The target is a VOC domain-containing protein from Actinomycetes.

Target sequence: MAGGRDPRTRLDALARRRQRMTVRGIDHVGVTVPDLDAATEFFARAFGAEVLYDTLPRAHGPKGGWATERRLGVPQGTAEVAVRMLRLPNGPGIELFEFSGPRQGGAALPCDLGWQHVALYVDDLDEALRMVMEAGGVWLSEPVPLPGPEAGERNRFAYCRTPWGGTVELLTYPDAQPYEKETDQRRWRP

Starting antibody Fv, numbered sequentially along each chain: VH: EVQLVESGGGLVQPGGSLRLSCVASGFSLRYYPVNWVRQAPGKGLEWLSYINRDSSLIYYADSVKGRFTISRDNAKNSMYLQMNSLRAEDTAVYYCVRGGTDDSPGEGSIILGSWGQGTLVTVSS VL: DIVMTQSPLSLPVTPGEPASISCRSSQSLENNGIIYLDWYLQKPGQSPQLLIYLASNRDSGVPDRFSGSGSGTDFTLKISRVEAEDVGVYYCMQTVNGATFGQGTRLEIK

Structure prediction before any mutation:
Amino acid sequence: MAGGRDPRTRLDALARRRQRMTVRGIDHVGVTVPDLDAATEFFARAFGAEVLYDTLPRAHGPKGGWATERRLGVPQGTAEVAVRMLRLPNGPGIELFEFSGPRQGGAALPCDLGWQHVALYVDDLDEALRMVMEAGGVWLSEPVPLPGPEAGERNRFAYCRTPWGGTVELLTYPDAQPYEKETDQRRWRP
Amino acid sequence: EVQLVESGGGLVQPGGSLRLSCVASGFSLRYYPVNWVRQAPGKGLEWLSYINRDSSLIYYADSVKGRFTISRDNAKNSMYLQMNSLRAEDTAVYYCVRGGTDDSPGEGSIILGSWGQGTLVTVSS
Amino acid sequence: DIVMTQSPLSLPVTPGEPASISCRSSQSLENNGIIYLDWYLQKPGQSPQLLIYLASNRDSGVPDRFSGSGSGTDFTLKISRVEAEDVGVYYCMQTVNGATFGQGTRLEIK
Repeated sequence: MAGGRDPRTRLDALARRRQRMTVRGIDHVGVTVPDLDAATEFFARAFGAEVLYDTLPRAHGPKGGWATERRLGVPQGTAEVAVRMLRLPNGPGIELFEFSGPRQGGAALPCDLGWQHVALYVDDLDEALRMVMEAGGVWLSEPVPLPGPEAGERNRFAYCRTPWGGTVELLTYPDAQPYEKETDQRRWRP
Repeated sequence: EVQLVESGGGLVQPGGSLRLSCVASGFSLRYYPVNWVRQAPGKGLEWLSYINRDSSLIYYADSVKGRFTISRDNAKNSMYLQMNSLRAEDTAVYYCVRGGTDDSPGEGSIILGSWGQGTLVTVSS
Repeated sequence: DIVMTQSPLSLPVTPGEPASISCRSSQSLENNGIIYLDWYLQKPGQSPQLLIYLASNRDSGVPDRFSGSGSGTDFTLKISRVEAEDVGVYYCMQTVNGATFGQGTRLEIK
């Protein structure tokens, strides 16, 4: 199977076989935040994110009611306050949600069941961590070597937290990774 | 083959209580939202209550809120309506109703796809 | 509260003729591109049964002579050729905010 179709030229060829595949990749990740405008500022300052569009502008007023509650599976009395799509310099989007309502838990710990983190590829890990801290985030440790199949002299990562407690991994791997000797498959790269 | 059978109806005095039961057969109730609907003699339909499949969302019509409690026991393939502080205007045939359709279980929708035969509740002194 | 108003309340028809039942809501029944309006039929002596869900979708087993249409606050159920087994009371119901039935339309054969 040809798993390495070039994304940029794929459109011309894809119209043919195996084009009935259901999943083509991650389109975006959704993140619930306590304050959509503050979170936008954090992603912009820390990671160079830009607003692509608002799905629900705050000025339109909250979107709630029983149909919304049933559609989203949120507690009774919960409403969407604002919804915004961010873009990073490359890769999938980040969709921000702000809710109001009588019941909302704090950020999940990495050991809780669910989506644990997103990872962002950076060229300069020390600088990226500094930008996270200056934007109001928290780093958990100094950069450490990537392990095992990802290892390389300059291959490093670090975990950090957003101001509201979300976990983000920052990583860089300019060196060849050992897993590449074990398979023809390659990680998607920004 | 899909069946819903209500029980527990009867005659009760104003201010009294009754517990209605509904037993499902021919399908697993755990995958479906469930509802109660009533019809007073000679009158139209009135939706009363909704519960989703894991009981995380529960709604009541204003006419019964605070007096009626919907619940479900997925292990017994059953649902219930606890009716307290009954009034004469609660006299009706009570239907349990599986939400959704065969093609679309409708977790987020109140589509009243499969109805029981009903059980009569009479509130009279 | 959303008020659901049906018309007519009584509908005598001749077999083979078309019939049309109107349902109007006091507020829009649309949320996120979905129209939360259903139609039910209660035949004499029977429990109600689903006919049309989400404005225009026929439930499994419902004959194609039944069709639903409408948007916003105005909805219509049409029967292209009424048959004897179509006798009963027709209800519309909104579920966008709470759940509310219309008063019902009694369809009778002349």

None of these binders has been made or tested; all structures and binding effects are predictions.

Problem: Is the VH Val34→Ile/Tyr59→Trp/Gly106→Ile variant predicted to be a poorer binder than its parent, the starting design?

Solution: Yes, poorer, with no reliable modelled pose. In the parent, VH Tyr59 in CDR-H2 lies against target Trp66, Arg70 and Gln76 and hydrogen-bonds to Glu69 and the Trp66 backbone. VH Val34 and Gly106 make no steady contact. Disturbing the tyrosine is a plausible cause, though not isolated here.

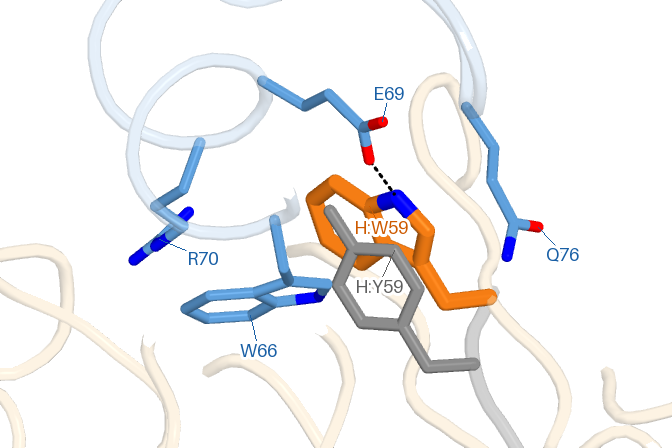
VH Tyr59→Trp, old side chain in gray and new in orange, with target Trp66, Glu69, Arg70 and Gln76 in blue. These views use one predicted model apiece and draw its polar contacts as dashes; the text counts only contacts that most of the models share.

Problem: What happens to predicted affinity when VH Tyr50→Trp/Tyr59→Phe and VL Tyr36→His/Thr95→Val are introduced?

Solution: It falls, and the pose becomes uncertain. All four original residues meet the target: VH Tyr50 rests on Arg70, VL Tyr36 rests on Ala67, and the VL Thr95 backbone hydrogen-bonds to Arg70. Phenylalanine also lacks the hydroxyl of VH Tyr59. No one substitution can be blamed.

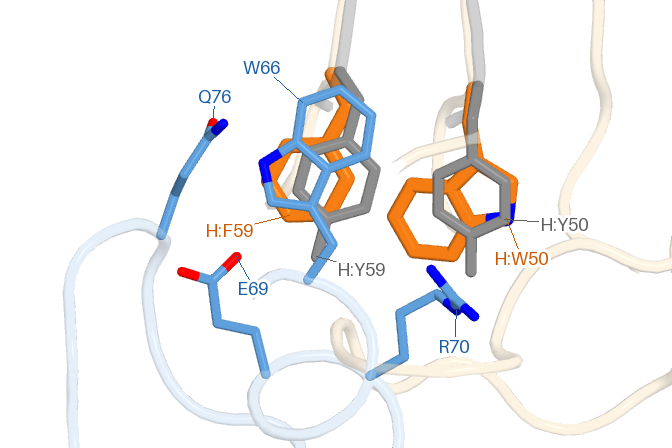
VH Tyr59→Phe/Tyr50→Trp overlaid on the parent's pose, near target Trp66, Glu69, Arg70 and Gln76.

Problem: Relative to the parent, would VH Tyr59→Trp alone be expected to raise or lower binding?

Solution: Lower it, most likely, again without a dependable pose. In this parent, the bulkier indole may be unable to reproduce the tyrosine's hydrogen bonds to target Trp66 and Glu69.

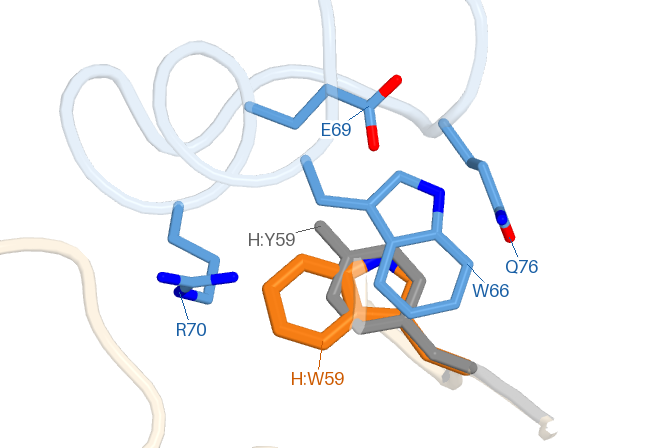
VH Tyr59→Trp overlaid on the parent's pose, near target Trp66, Glu69, Arg70 and Gln76.

Problem: Is the VH Leu57→Asn/Tyr59→Leu and VL Gly98→Ser/Ala99→Leu variant predicted to be the better binder?

Solution: No, predicted worse, with no trustworthy placement. VH Leu57, which lies against target Arg70 and Gln76, turns polar, while VH position 59 loses its ring and hydroxyl. The two CDR-L3 residues originally only graze target Trp66. These effects cannot be separated.

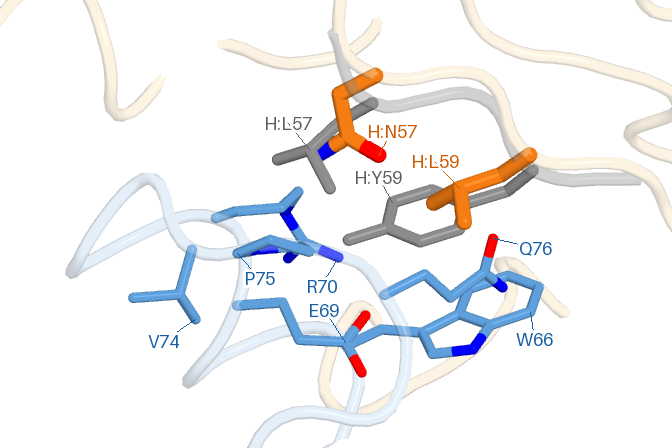
VH Tyr59→Leu/Leu57→Asn overlaid on the parent's pose, near target Trp66, Glu69, Arg70 and Gln76.

Problem: Is the VH Leu57→Phe variant expected to bind more poorly than the parent?

Solution: Yes, and its position on the target is unresolved. A rigid ring may fit less well than leucine against target Arg70 and Gln76. The starting design remains the parent.

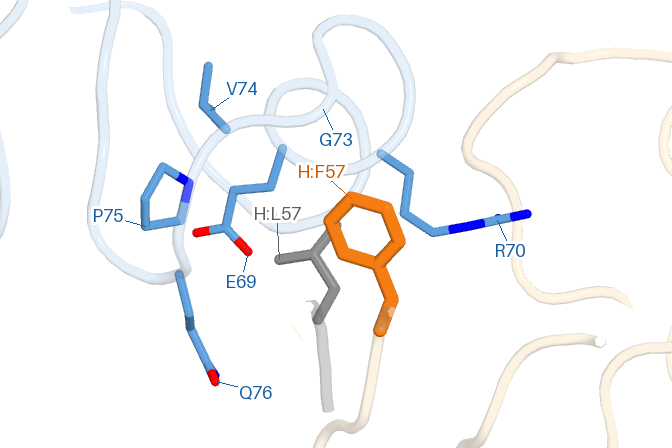
VH Leu57→Phe with target Arg70, Gly73, Val74, Pro75 and Gln76.

Problem: How does predicted affinity respond to VH Ile110→Gly and VL Asn31→Asp/Asn32→Glu?

Solution: It rises, and this variant becomes the parent. In CDR-L1, Asn31 hydrogen-bonded to target Thr68 and Asn32 to target Lys63. Now VL Asp31 forms salt bridges with target Lys63 and Arg71, and VL Glu32 with Lys63, although it also approaches the like-charged target Glu80. VL Tyr36 gains a hydrogen bond to target Arg71, while VH Gly110 gives up most of isoleucine's contact with target Arg70. Pairing acids with this basic patch is a likely benefit, but the glycine may contribute too.

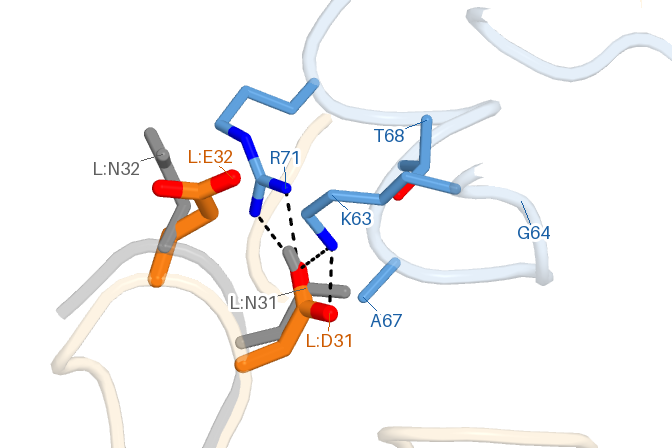
VL Asn31→Asp/Asn32→Glu with target Lys63, Ala67, Thr68 and Arg71.

Problem: Would VH Tyr59→Trp be expected to raise or lower binding in this parent?

Solution: Raise it, most likely, so it is kept. The tyrosine here already lacks its hydrogen bond to the target Trp66 backbone. Tryptophan retains the remaining contacts, including the hydrogen bond to target Glu69, and adds packing against that residue. VH Tyr50 shifts from target Arg70 to Trp66, and VH Leu57 from Arg70 and Gln76 to Gly73 and Val74. The substitution that hurt the starting design now helps, perhaps because the surrounding interface can accommodate a broader ring.

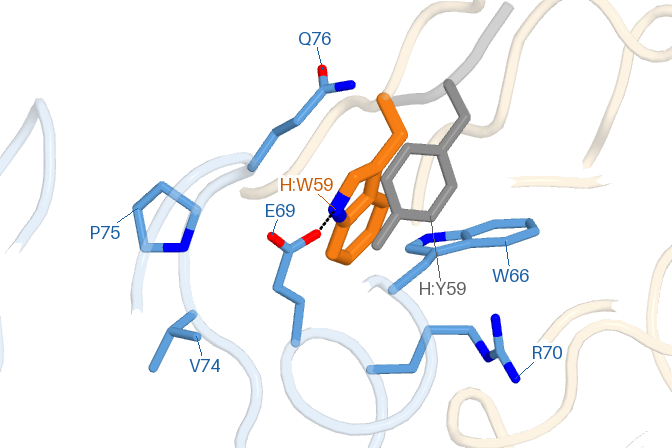
VH Tyr59→Trp with target Trp66, Glu69, Arg70 and Gln76.

Problem: Is the VH Ser104→Tyr/Gly106→Ile and VL Asn97→Gln/Gly98→Ile variant predicted to be the better binder?

Solution: Yes, predicted better, and all four substitutions carry forward. VL Ile98 lays a hydrophobic side chain against target Trp66, which glycine hardly reached. VL position 97 still only brushes target Gly65 and Trp66, and neither CDR-H3 position makes steady contact. VH Tyr50 regains target Arg70, while VL Asp31 leaves target Ala67. Covering Trp66 is a plausible, unisolated explanation.

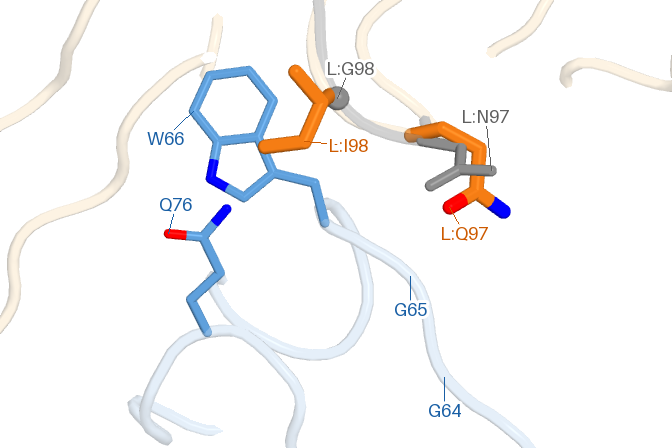
VL Asn97→Gln/Gly98→Ile with target Gly64, Gly65, Trp66 and Gln76.

Problem: Is the VH Pro105→Tyr variant a poorer binder in the prediction?

Solution: No, it is about equivalent and is not kept. Neither side chain at this CDR-H3 position engages the target consistently.

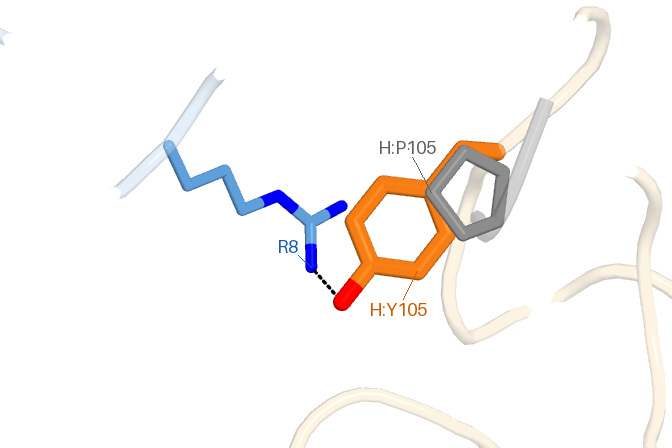
VH Pro105→Tyr near target Arg8, with the parent overlaid on the variant's pose.

Problem: What happens to predicted affinity with VH Trp59→Tyr?

Solution: It falls, so tryptophan stays. Tyrosine keeps the hydrogen bond to target Glu69 but loses packing on Arg70, and the VH Tyr60 backbone loses a hydrogen bond to target Gln76. VL Asp31 gains one to target Thr68, but VL Glu32 nears target Glu80. The larger ring appears to fill this site better in this background.

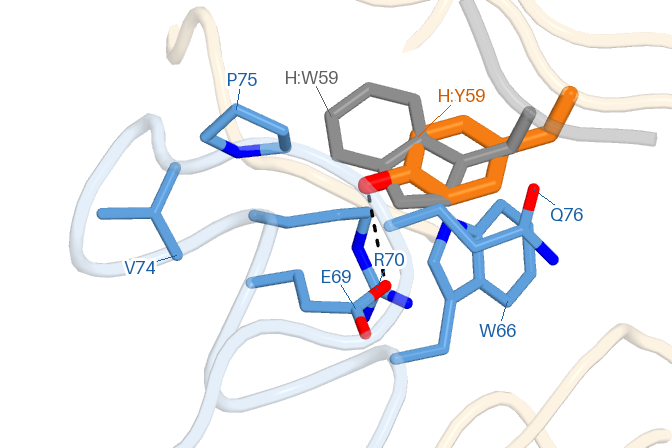
VH Trp59→Tyr with target Trp66, Glu69, Arg70 and Gln76.

Problem: Would VH Leu57→Thr and VL Val96→Leu be expected to raise or lower binding?

Solution: Lower it, most likely. VH Leu57 spans target Gly73, Val74 and Pro75, whereas threonine reaches only Gly73. VL position 96 keeps its backbone hydrogen bonds to target Trp66 and Ala67, but VL Glu32 no longer rests on target Arg71. Lost hydrophobic contact may explain the drop, though neither substitution is tested alone.

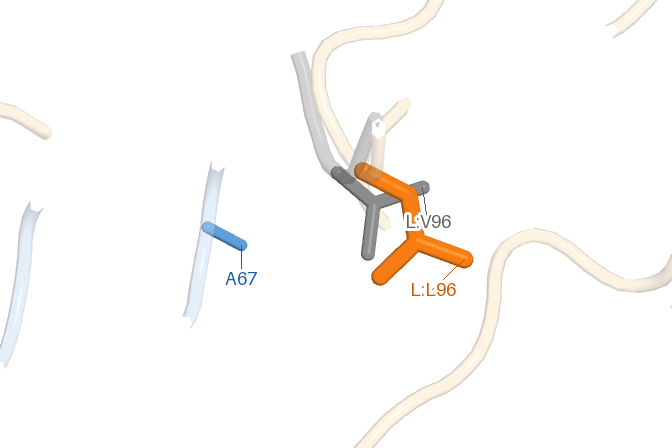
VL Val96→Leu beside target Ala67.

Problem: Is the VL Tyr36→Phe variant predicted to be the better binder?

Solution: No, predicted comparable, and the parent stands. The ring still sits on target Ala67. Removing the hydroxyl costs a hydrogen bond to target Arg71, but VL Glu32 gains a salt bridge to that arginine, which may compensate.

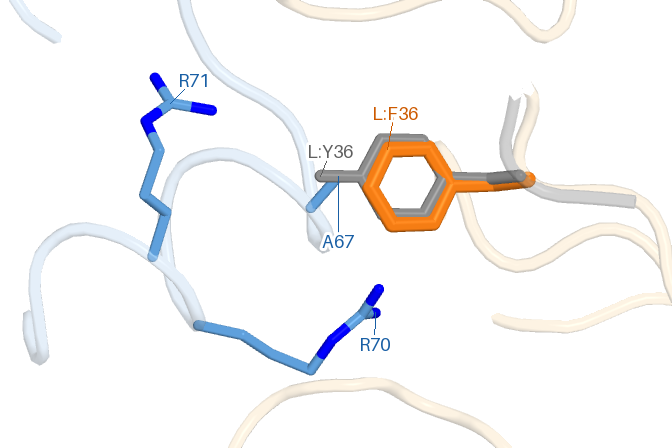
VL Tyr36→Phe with target Ala67, Arg70 and Arg71.

Problem: Is the VH Trp59→Tyr/Gly110→Ile and VL Gln97→Asn/Ile98→Gly variant predicted to bind more poorly?

Solution: Yes, far more poorly. VH position 59 stops packing on target Glu69, VL position 98 largely releases target Trp66, and VH Tyr50 loses both Trp66 and Arg70. VH Leu57 returns to target Arg70 and Gln76, leaving Gly73. Restored contacts, including VH Ile110 on target Arg70, apparently cannot compensate. VH Trp59→Tyr alone costs less, suggesting that the other reversions add to the loss.

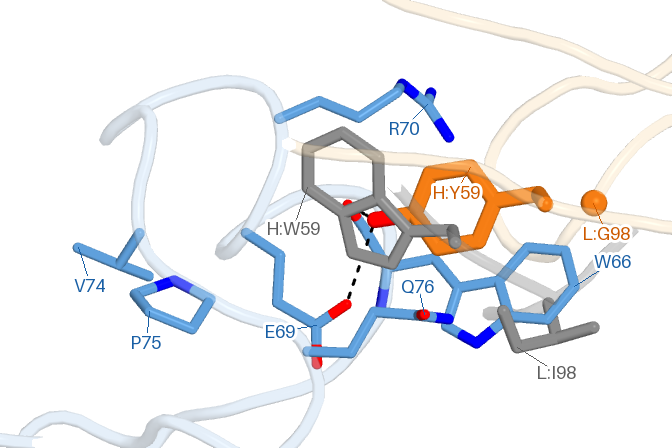
VH Trp59→Tyr and VL Ile98→Gly with target Trp66, Glu69, Arg70 and Gln76.

Problem: What does VH Ser56→Val do to predicted affinity?

Solution: It holds steady, and serine is retained. Either residue at this CDR-H2 position only skims target Arg103, so added hydrophobicity probably has little to act on.

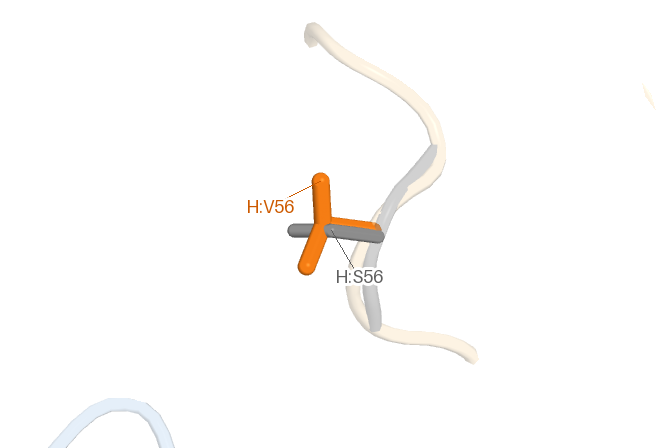
VH Ser56→Val, with no target residue close enough to be drawn.

Problem: Relative to the parent, would VH Ile58→Pro and VL Tyr36→Glu be expected to raise or lower binding?

Solution: Raise it, most likely, and both are kept. VL Glu36 stays against target Ala67 and trades tyrosine's hydrogen bond to Arg71 for a salt bridge with Arg70. VH Pro58, like isoleucine, scarcely meets target Gln76. VH Ile111 settles on target Trp66 and Arg70, and VL Asp31 regains Ala67, while the VH Gly108 backbone loses its hydrogen bond to Arg70. The new charge pair is an attractive explanation, but proline may also help by stiffening CDR-H2.

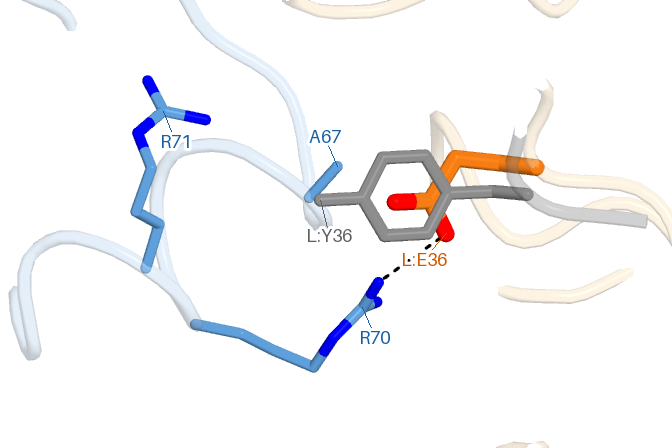
VL Tyr36→Glu with target Ala67, Arg70 and Arg71.

This variant is the best overall, with a confidently modelled interface and far better predicted binding than the start: VH: EVQLVESGGGLVQPGGSLRLSCVASGFSLRYYPVNWVRQAPGKGLEWLSYINRDSSLPWYADSVKGRFTISRDNAKNSMYLQMNSLRAEDTAVYYCVRGGTDDYPIEGSGILGSWGQGTLVTVSS VL: DIVMTQSPLSLPVTPGEPASISCRSSQSLEDEGIIELDWYLQKPGQSPQLLIYLASNRDSGVPDRFSGSGSGTDFTLKISRVEAEDVGVYYCMQTVQIATFGQGTRLEIK

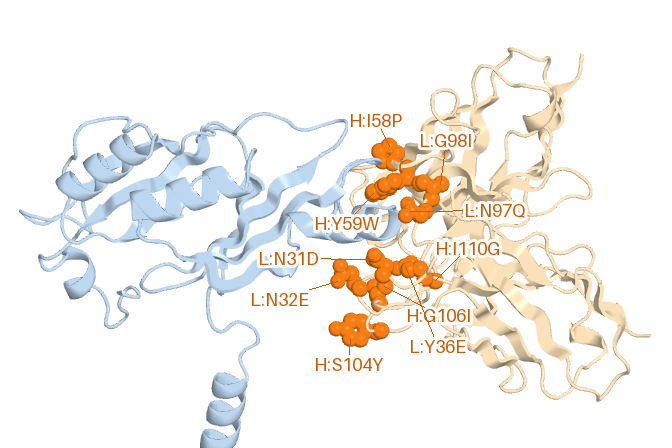
The final complex, target in pale blue and binder in pale orange, with side chains that differ from the start as orange spheres.

The predictions favor a binder that grips the target's helix from Trp66 to Arg71 and its flanking loops. Target Trp66 suits aromatic and aliphatic cover, supplied by VH Trp47, Tyr50, Trp59 and Ile111 and by VL Thr95, Ile98 and Ala99. The basic target residues Lys63, Arg70 and Arg71 suit acids at VL 31, 32 and 36. VH 59 favors a ring that can hydrogen-bond to target Glu69, with tryptophan preferred only after the CDR-L1 acids and VH Gly110 are in place. VH Leu57 suits the target's Gly73–Pro75 loop, while the backbones of VL Thr95, VL Val96 and VH Tyr60 supply anchoring hydrogen bonds.

The predictions argue against uncovering target Trp66 or replacing VH Leu57 with an aromatic or small polar residue, although much of that evidence comes from combined substitutions. The changes tried at VH 56 and 105, which make little or no contact, offer no predicted gain.